# A helical minibinder for a Bacillus subtilis EIIB protein

The binder covers a patch of loops and helices on the PTS system oligo-beta-mannoside-specific EIIB component from Bacillus subtilis. The patch comprises a serine-rich segment, a stretch bearing a glutamine and a phenylalanine, and a methionine-rich region.

Target sequence: MKKILLACSSGMSTSLLVTKMKEYAQSIGEEAEIWAVGQDKAKEDMRKADAVLIGPQMSFLKSELQKEADQYNIQVEVIDMMAYGMADGKKAYEQALSLMVNQ

The starting minibinder has 68 residues and meets this surface with two helices.

Starting sequence: SLEEQEEALFEVWEAKSNWYIDEIQAIADSPEADSPEGKRRIDRLVDEFDRVIVVFQRMFARIRALMQ

Predicted complex (target, then binder):
Amino acid sequence: MKKILLACSSGMSTSLLVTKMKEYAQSIGEEAEIWAVGQDKAKEDMRKADAVLIGPQMSFLKSELQKEADQYNIQVEVIDMMAYGMADGKKAYEQALSLMVNQ
Amino acid sequence: SLEEQEEALFEVWEAKSNWYIDEIQAIADSPEADSPEGKRRIDRLVDEFDRVIVVFQRMFARIRALMQ
Repeated sequence: MKKILLACSSGMSTSLLVTKMKEYAQSIGEEAEIWAVGQDKAKEDMRKADAVLIGPQMSFLKSELQKEADQYNIQVEVIDMMAYGMADGKKAYEQALSLMVNQ
Repeated sequence: SLEEQEEALFEVWEAKSNWYIDEIQAIADSPEADSPEGKRRIDRLVDEFDRVIVVFQRMFARIRALMQ
């Protein structure tokens, strides 16, 4: 089971994207746990994830979150801007998969 | 055309999102970043950006639906 954490502000933009990502994963027969939390909870939850995505509104935290994620050998990346603006669940899901190395 | 409208929307989205990202980053890189005022400014811009993102998500969804 793939575990994907979104570190984003708590808002409707994040909820829509998570929904679309889950729909895409289900459409291709993959089981995935996908959840979104704010920055403080993200630092707590990272150890449970295989990859971390950051919403563009929180992009300024990338270095800080990656430093924390390094402890768990997890990659952190800002969600592709076009994928986020379009709520493109496939592109966001595939971006998360691209971060999963030697898992 | 709907394709032209979608392309124009991408351009506006890119410009708007980069503006917010740059403004927030400038505060985060400034001496004020750790001050209460700097944190409040970042929080306001983040909340505003989130609302803007929702608007663009809805506009893209509407255009894509019309293109079906």

All structures and binding effects here are computed predictions, not experimental measurements. Each round makes substitutions in the parent, the best design so far. Both chains have a Gln57 and a Phe60, so target residues are always marked as such, and unmarked residues belong to the binder.

## Around target Phe60 and the polar centre

Round 1 makes Ile24→Trp/Phe49→Thr/Phe56→Thr. Ile24, on helix 1, rests against target Phe60. On helix 2, Phe49 covers target Pro56 and Gln57, and Phe56 grazes target Gly85. In silico, the combination should lower affinity. Trp24 reaches target Gln57 as well as Phe60, and Thr56 meets target Gly85, but Thr49 leaves target Pro56 and Gln25 leaves target Phe60. Either added bulk at 24 or the missing ring at 49 could be responsible.

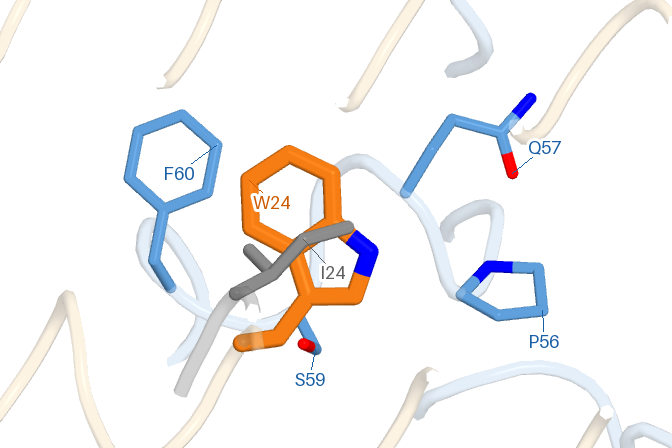
Ile24→Trp near target Gln57 and Phe60, with the old binder laid onto the new pose, the old side chain gray, the new one orange and target residues blue. The close-ups each come from a single predicted structure, whose polar contacts are dashed; some don't hold up in repeat predictions, and the text doesn't count them.

Round 2 tests Asp50→Gln on helix 2, where the aspartate hydrogen-bonds to target Ser9, Ser13 and Gln57. Engineered into the parent, the substitution is predicted to loosen binding greatly. The binder can no longer be placed reliably on the target. Glutamine is one methylene longer and may overshoot these closely spaced polar partners.

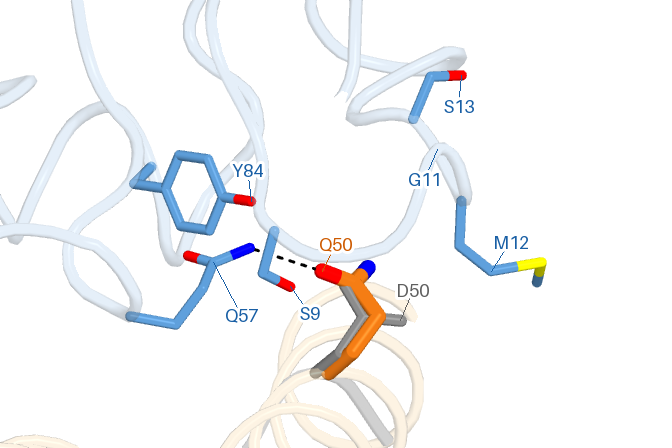
Asp50→Gln among target Ser9, Ser13 and Gln57.

Round 3 pairs Gln57→Val/Phe60→Arg on helix 2. Gln57 lies against target Ser13, Leu16, Gly85 and Ala87 and hydrogen-bonds to the backbone of target Tyr84, while Phe60 covers target Gly85 and Met86. Carrying both, the binder is expected to be severely impaired relative to the parent. No dependable bound arrangement emerges. Valine may be too short for its site, or charged arginine may suit the methionine surface poorly.

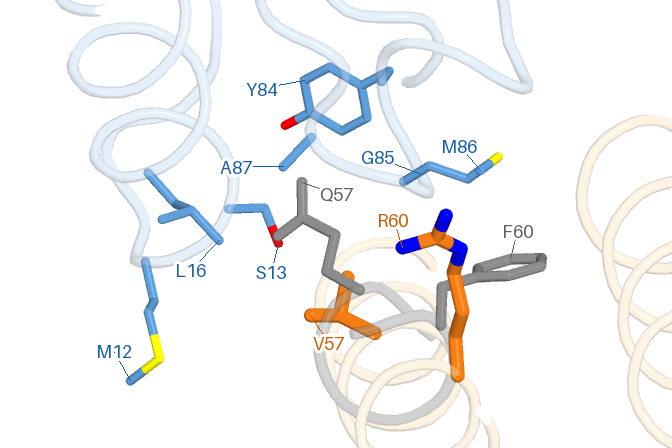
Gln57→Val/Phe60→Arg with target Ser13, Leu16, Tyr84, Gly85 and Met86.

Round 4 makes Ile24→Met, again at the contact with target Phe60. Computed affinity turns out lower. Met24 keeps that contact and adds target Gln57, but Val46 leaves target Met58 and Asp50 loses its hydrogen bond to target Ser13. The longer, more flexible side chain may unsettle its neighbours.

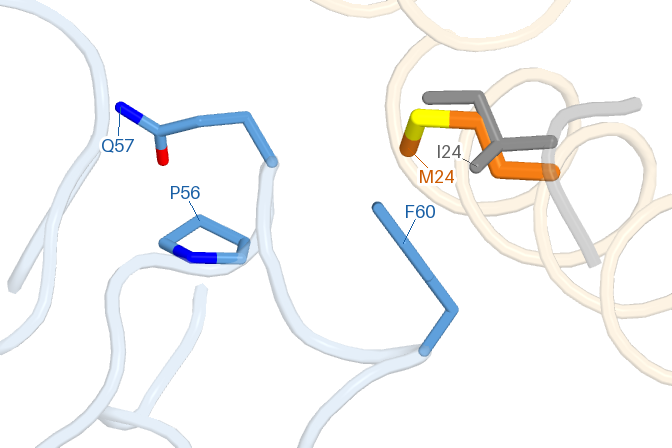
Ile24→Met beside target Pro56, Gln57 and Phe60.

## The methionine-rich region and neighbouring contacts

Round 5 introduces Ile53→Tyr/Phe60→Leu on helix 2. Ile53 touches target Ser13 and Tyr84, and Phe60 lies over target Gly85 and Met86. In silico, the pair should lower affinity sharply. Tyr53 hydrogen-bonds to the backbones of target Ser13 and Tyr84, but Leu60 only skims the ring's former partners, and helix 1 contacts rearrange around target Met81. The new hydrogen bonds apparently cannot offset the altered packing.

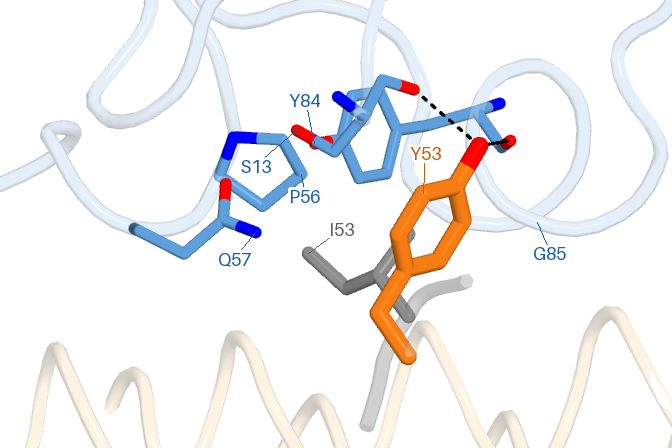
Ile53→Tyr near target Ser13, Tyr84 and Gly85.

Round 6 tests Trp13→Leu on helix 1. The tryptophan sits against target Met81 and Gly85 and hydrogen-bonds to that methionine's backbone. Built into the parent, leucine roughly preserves modelled binding and is not retained. The hydrogen bond disappears, but Leu13 adds target Met82, and Phe49 and Ile53 reach target Met81. Nonpolar contact plausibly compensates.

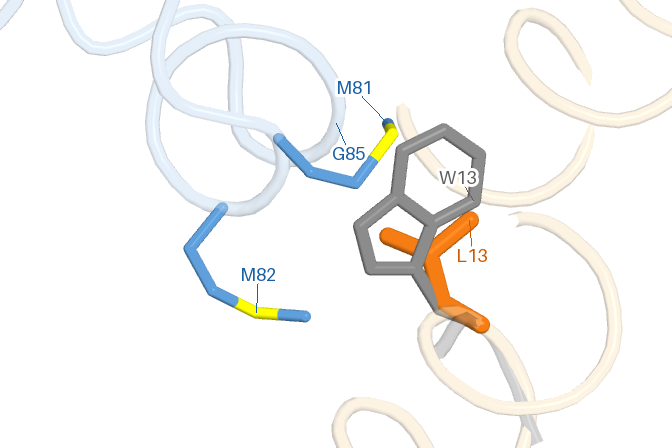
Trp13→Leu with target Met81, Met82 and Gly85.

Round 7 combines Ile24→Leu/Gln57→Arg, changing a neighbour of target Phe60 and the glutamine that spans target Ser13, Leu16, Tyr84, Gly85 and Ala87. With these, the binder is predicted to be impaired relative to the parent. Leu24 still meets target Phe60. Arg57 hydrogen-bonds to the backbones of target Ser13 and Tyr84 but gives up target Leu16, Gly85 and Ala87, and Asp50 loses its bonds to the target serines. Arginine may fit poorly, though leucine could share the cost.

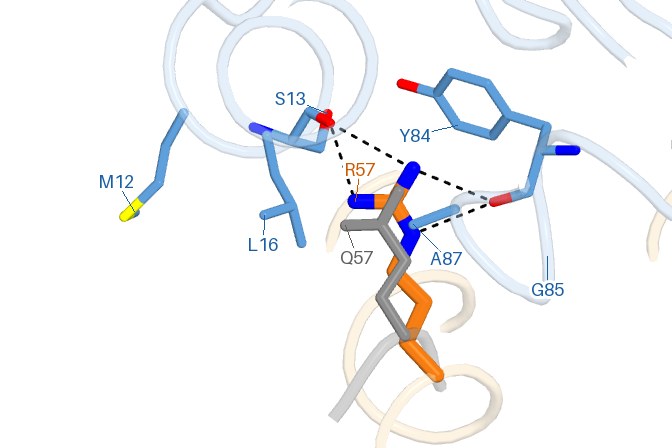
Gln57→Arg among target Ser13, Leu16 and Tyr84.

Round 8 makes Val46→Ile on helix 2, where valine touches target Gln57 and Met58. Predicted affinity comes out essentially unchanged, and the parent stays. Ile46 trades target Met58 for target Phe60, apparently an even exchange.

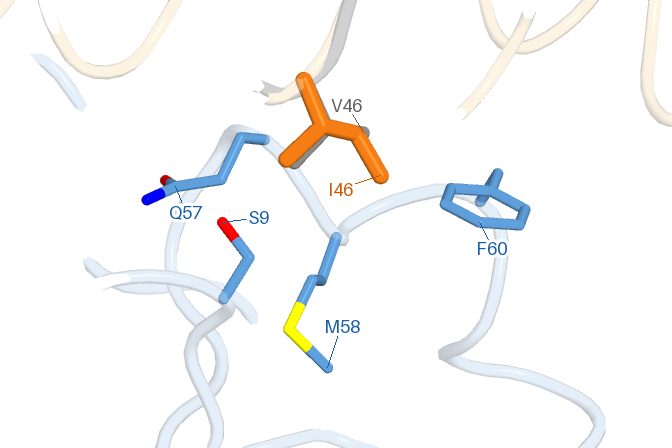
Val46→Ile beside target Gln57, Met58 and Phe60.

Round 9 makes Glu6→Arg/Trp13→Tyr on helix 1. Glu6 brushes target Met86, while Trp13 contacts target Met81 and Gly85. In silico, the pair should raise affinity slightly, and it becomes the parent. Arg6 has no lasting target contact, whereas Tyr13 hydrogen-bonds to the backbones of both target Met81 and Gly85. A hydroxyl that can donate and accept may suit this exposed backbone, but its effect is not separated from the charge reversal at 6.

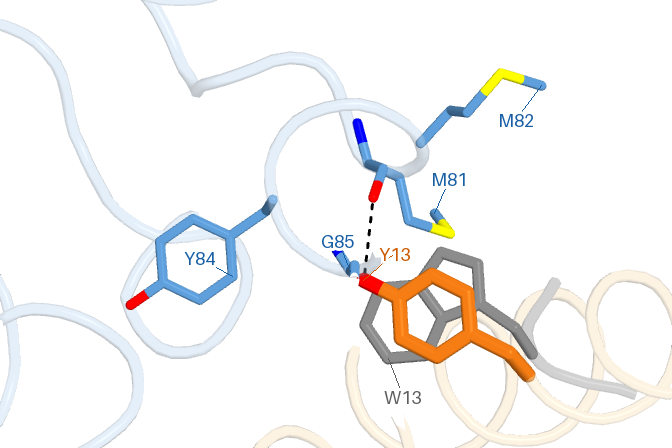
Trp13→Tyr near target Met81, Met82 and Gly85.

## The serine-rich segment and the interface margins

Round 10 tests Gln5→Ile/Glu23→Lys/Val54→Glu. Gln5 and Glu23, on helix 1, make no persistent target contact, and Val54, on helix 2, touches target Met12 and Ser13. Engineered into the parent, the set is expected to leave binding about the same and is not kept. Ile5 and Lys23 remain unengaged, while Glu54 adds a hydrogen bond to the backbone of target Met12. The cost of stripping water from a carboxylate may cancel that gain.

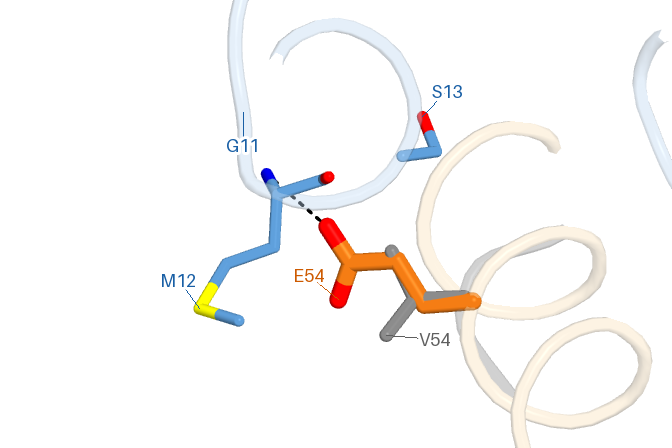
Val54→Glu beside target Gly11, Met12 and Ser13.

Round 11 introduces Phe10→Leu/Asp50→Asn/Gln57→Leu. In this parent, Phe10 on helix 1 touches target Met82, and Asp50 hydrogen-bonds to target Ser13 and Gln57. Binder Gln57 bonds to the backbones of target Ser13 and Tyr84. Carrying these substitutions, the binder is about unchanged in modelled binding, so the parent stays. Leu10 meets target Met82 and Met86, Asn50 bonds to target Ser9 and Gln57, and Leu57 rests on target Ser13 and Leu16. Set beside round 2, this suggests that length matters more than charge at 50, although the substitutions could mask one another.

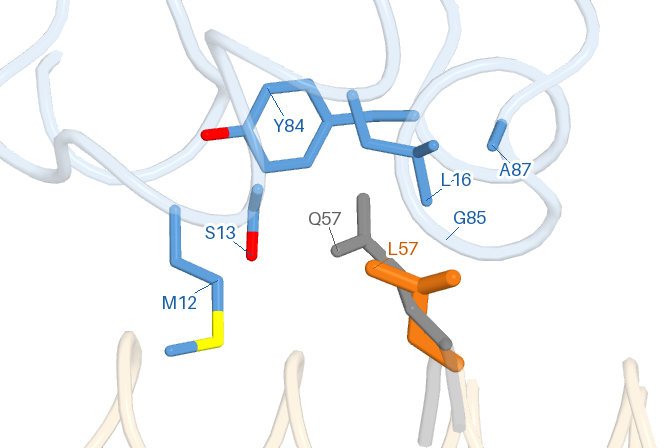
Gln57→Leu with target Ser13, Leu16 and Tyr84.

Round 12 makes Phe10→Ala, removing the ring that lies against target Met82. Predicted affinity turns out higher, and Ala10 is carried forward. Alanine only grazes target Met82 and Met86, and nothing is gained elsewhere, so the contacts do not explain the result.

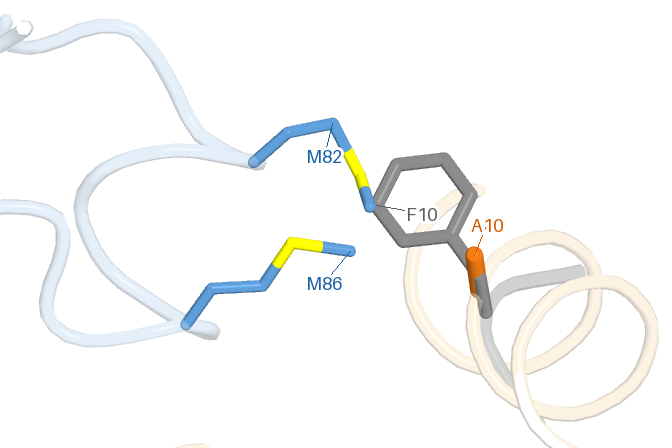
Phe10→Ala near target Met82 and Met86.

Round 13 combines Phe49→Tyr/Val54→Ala/Phe56→Ser. Phe49 covers target Pro56 and Gln57, Val54 meets target Met12 and Ser13, and Phe56 brushes target Gly85. In silico, the set should raise affinity slightly, and it becomes the parent. Tyr49 keeps the ring's contacts, Ala54 largely withdraws, and Ser56 hydrogen-bonds to the backbone of target Gly85. Binder Gln57 also gains a backbone-to-backbone bond with that glycine. Closer approach here may help, but no single substitution can be credited.

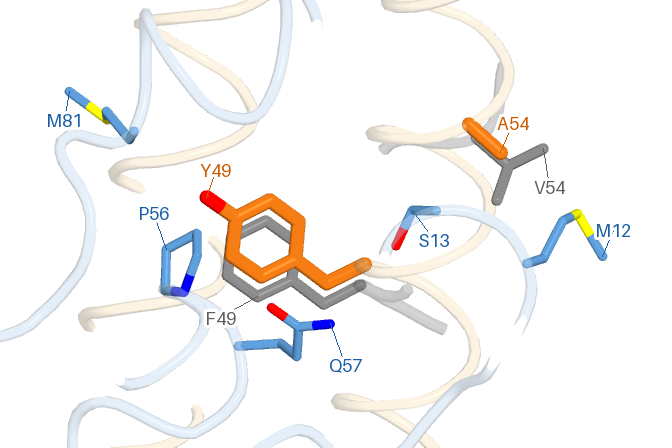
Phe49→Tyr/Val54→Ala with target Met12, Ser13, Pro56 and Gln57.

Round 14 makes Ser17→Leu/Asn18→Tyr/Ile24→Tyr on helix 1. Ser17 and Asn18 lightly touch target Met81, and Ile24 sits against target Phe60. Built into the parent, these are predicted to loosen binding greatly. The binder's position becomes too uncertain to assign contacts. Enlarging all three side chains may crowd this face of the helix.

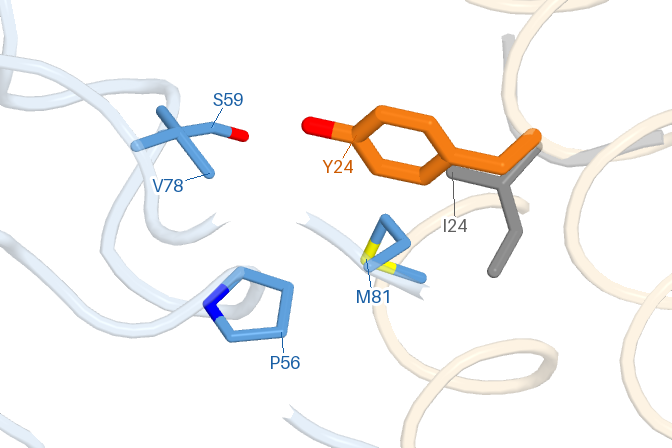
Ile24→Tyr with target Pro56, Ser59, Val78 and Met81, the old binder laid onto the new pose.

## The whole interface

The best design comes from round 13 and carries Glu6→Arg/Phe10→Ala/Trp13→Tyr/Phe49→Tyr/Val54→Ala/Phe56→Ser. It is predicted to bind far better than the start, with a confidently modelled interface.

Final sequence: SLEEQREALAEVYEAKSNWYIDEIQAIADSPEADSPEGKRRIDRLVDEYDRVIAVSQRMFARIRALMQ

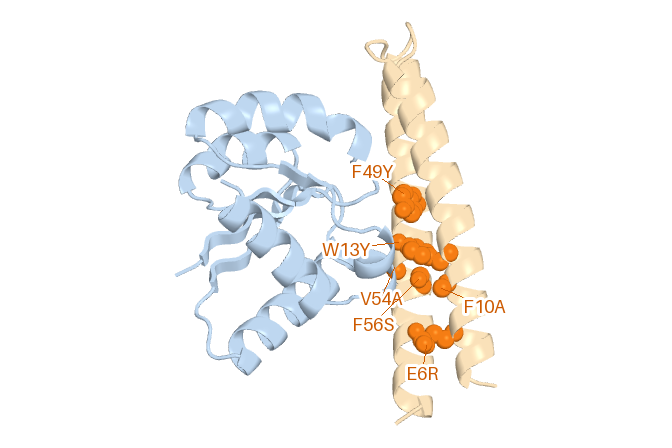
The final complex, with the target pale blue, the binder pale orange and side chains that differ from the start as orange spheres.

The predictions favor a polar centre flanked by nonpolar packing. Position 50 suits a short hydrogen-bonding residue facing target Gln57, either aspartate or possibly asparagine. Tyr13, Ser56, Gln57 and Arg64 hydrogen-bond to the target backbone between Met81 and Met86, although leucine appears tolerated at 13 and, in combination, at 57. Around them, the favored design keeps Ile24 on target Phe60, a branched aliphatic residue at 46, an aromatic ring at 49 over target Pro56, Ile53 on target Tyr84 and binder Phe60 on target Met86. Position 10 does better with alanine than with phenylalanine.

The predictions argue most directly against glutamine at 50 and methionine at 24. From combined substitutions only, they also disfavor bulk at 17, 18, 24 and 53, valine or arginine at 57, and removal of the rings at 49 and 60. An extra hydrogen bond does not seem to pay when the surrounding packing is disturbed.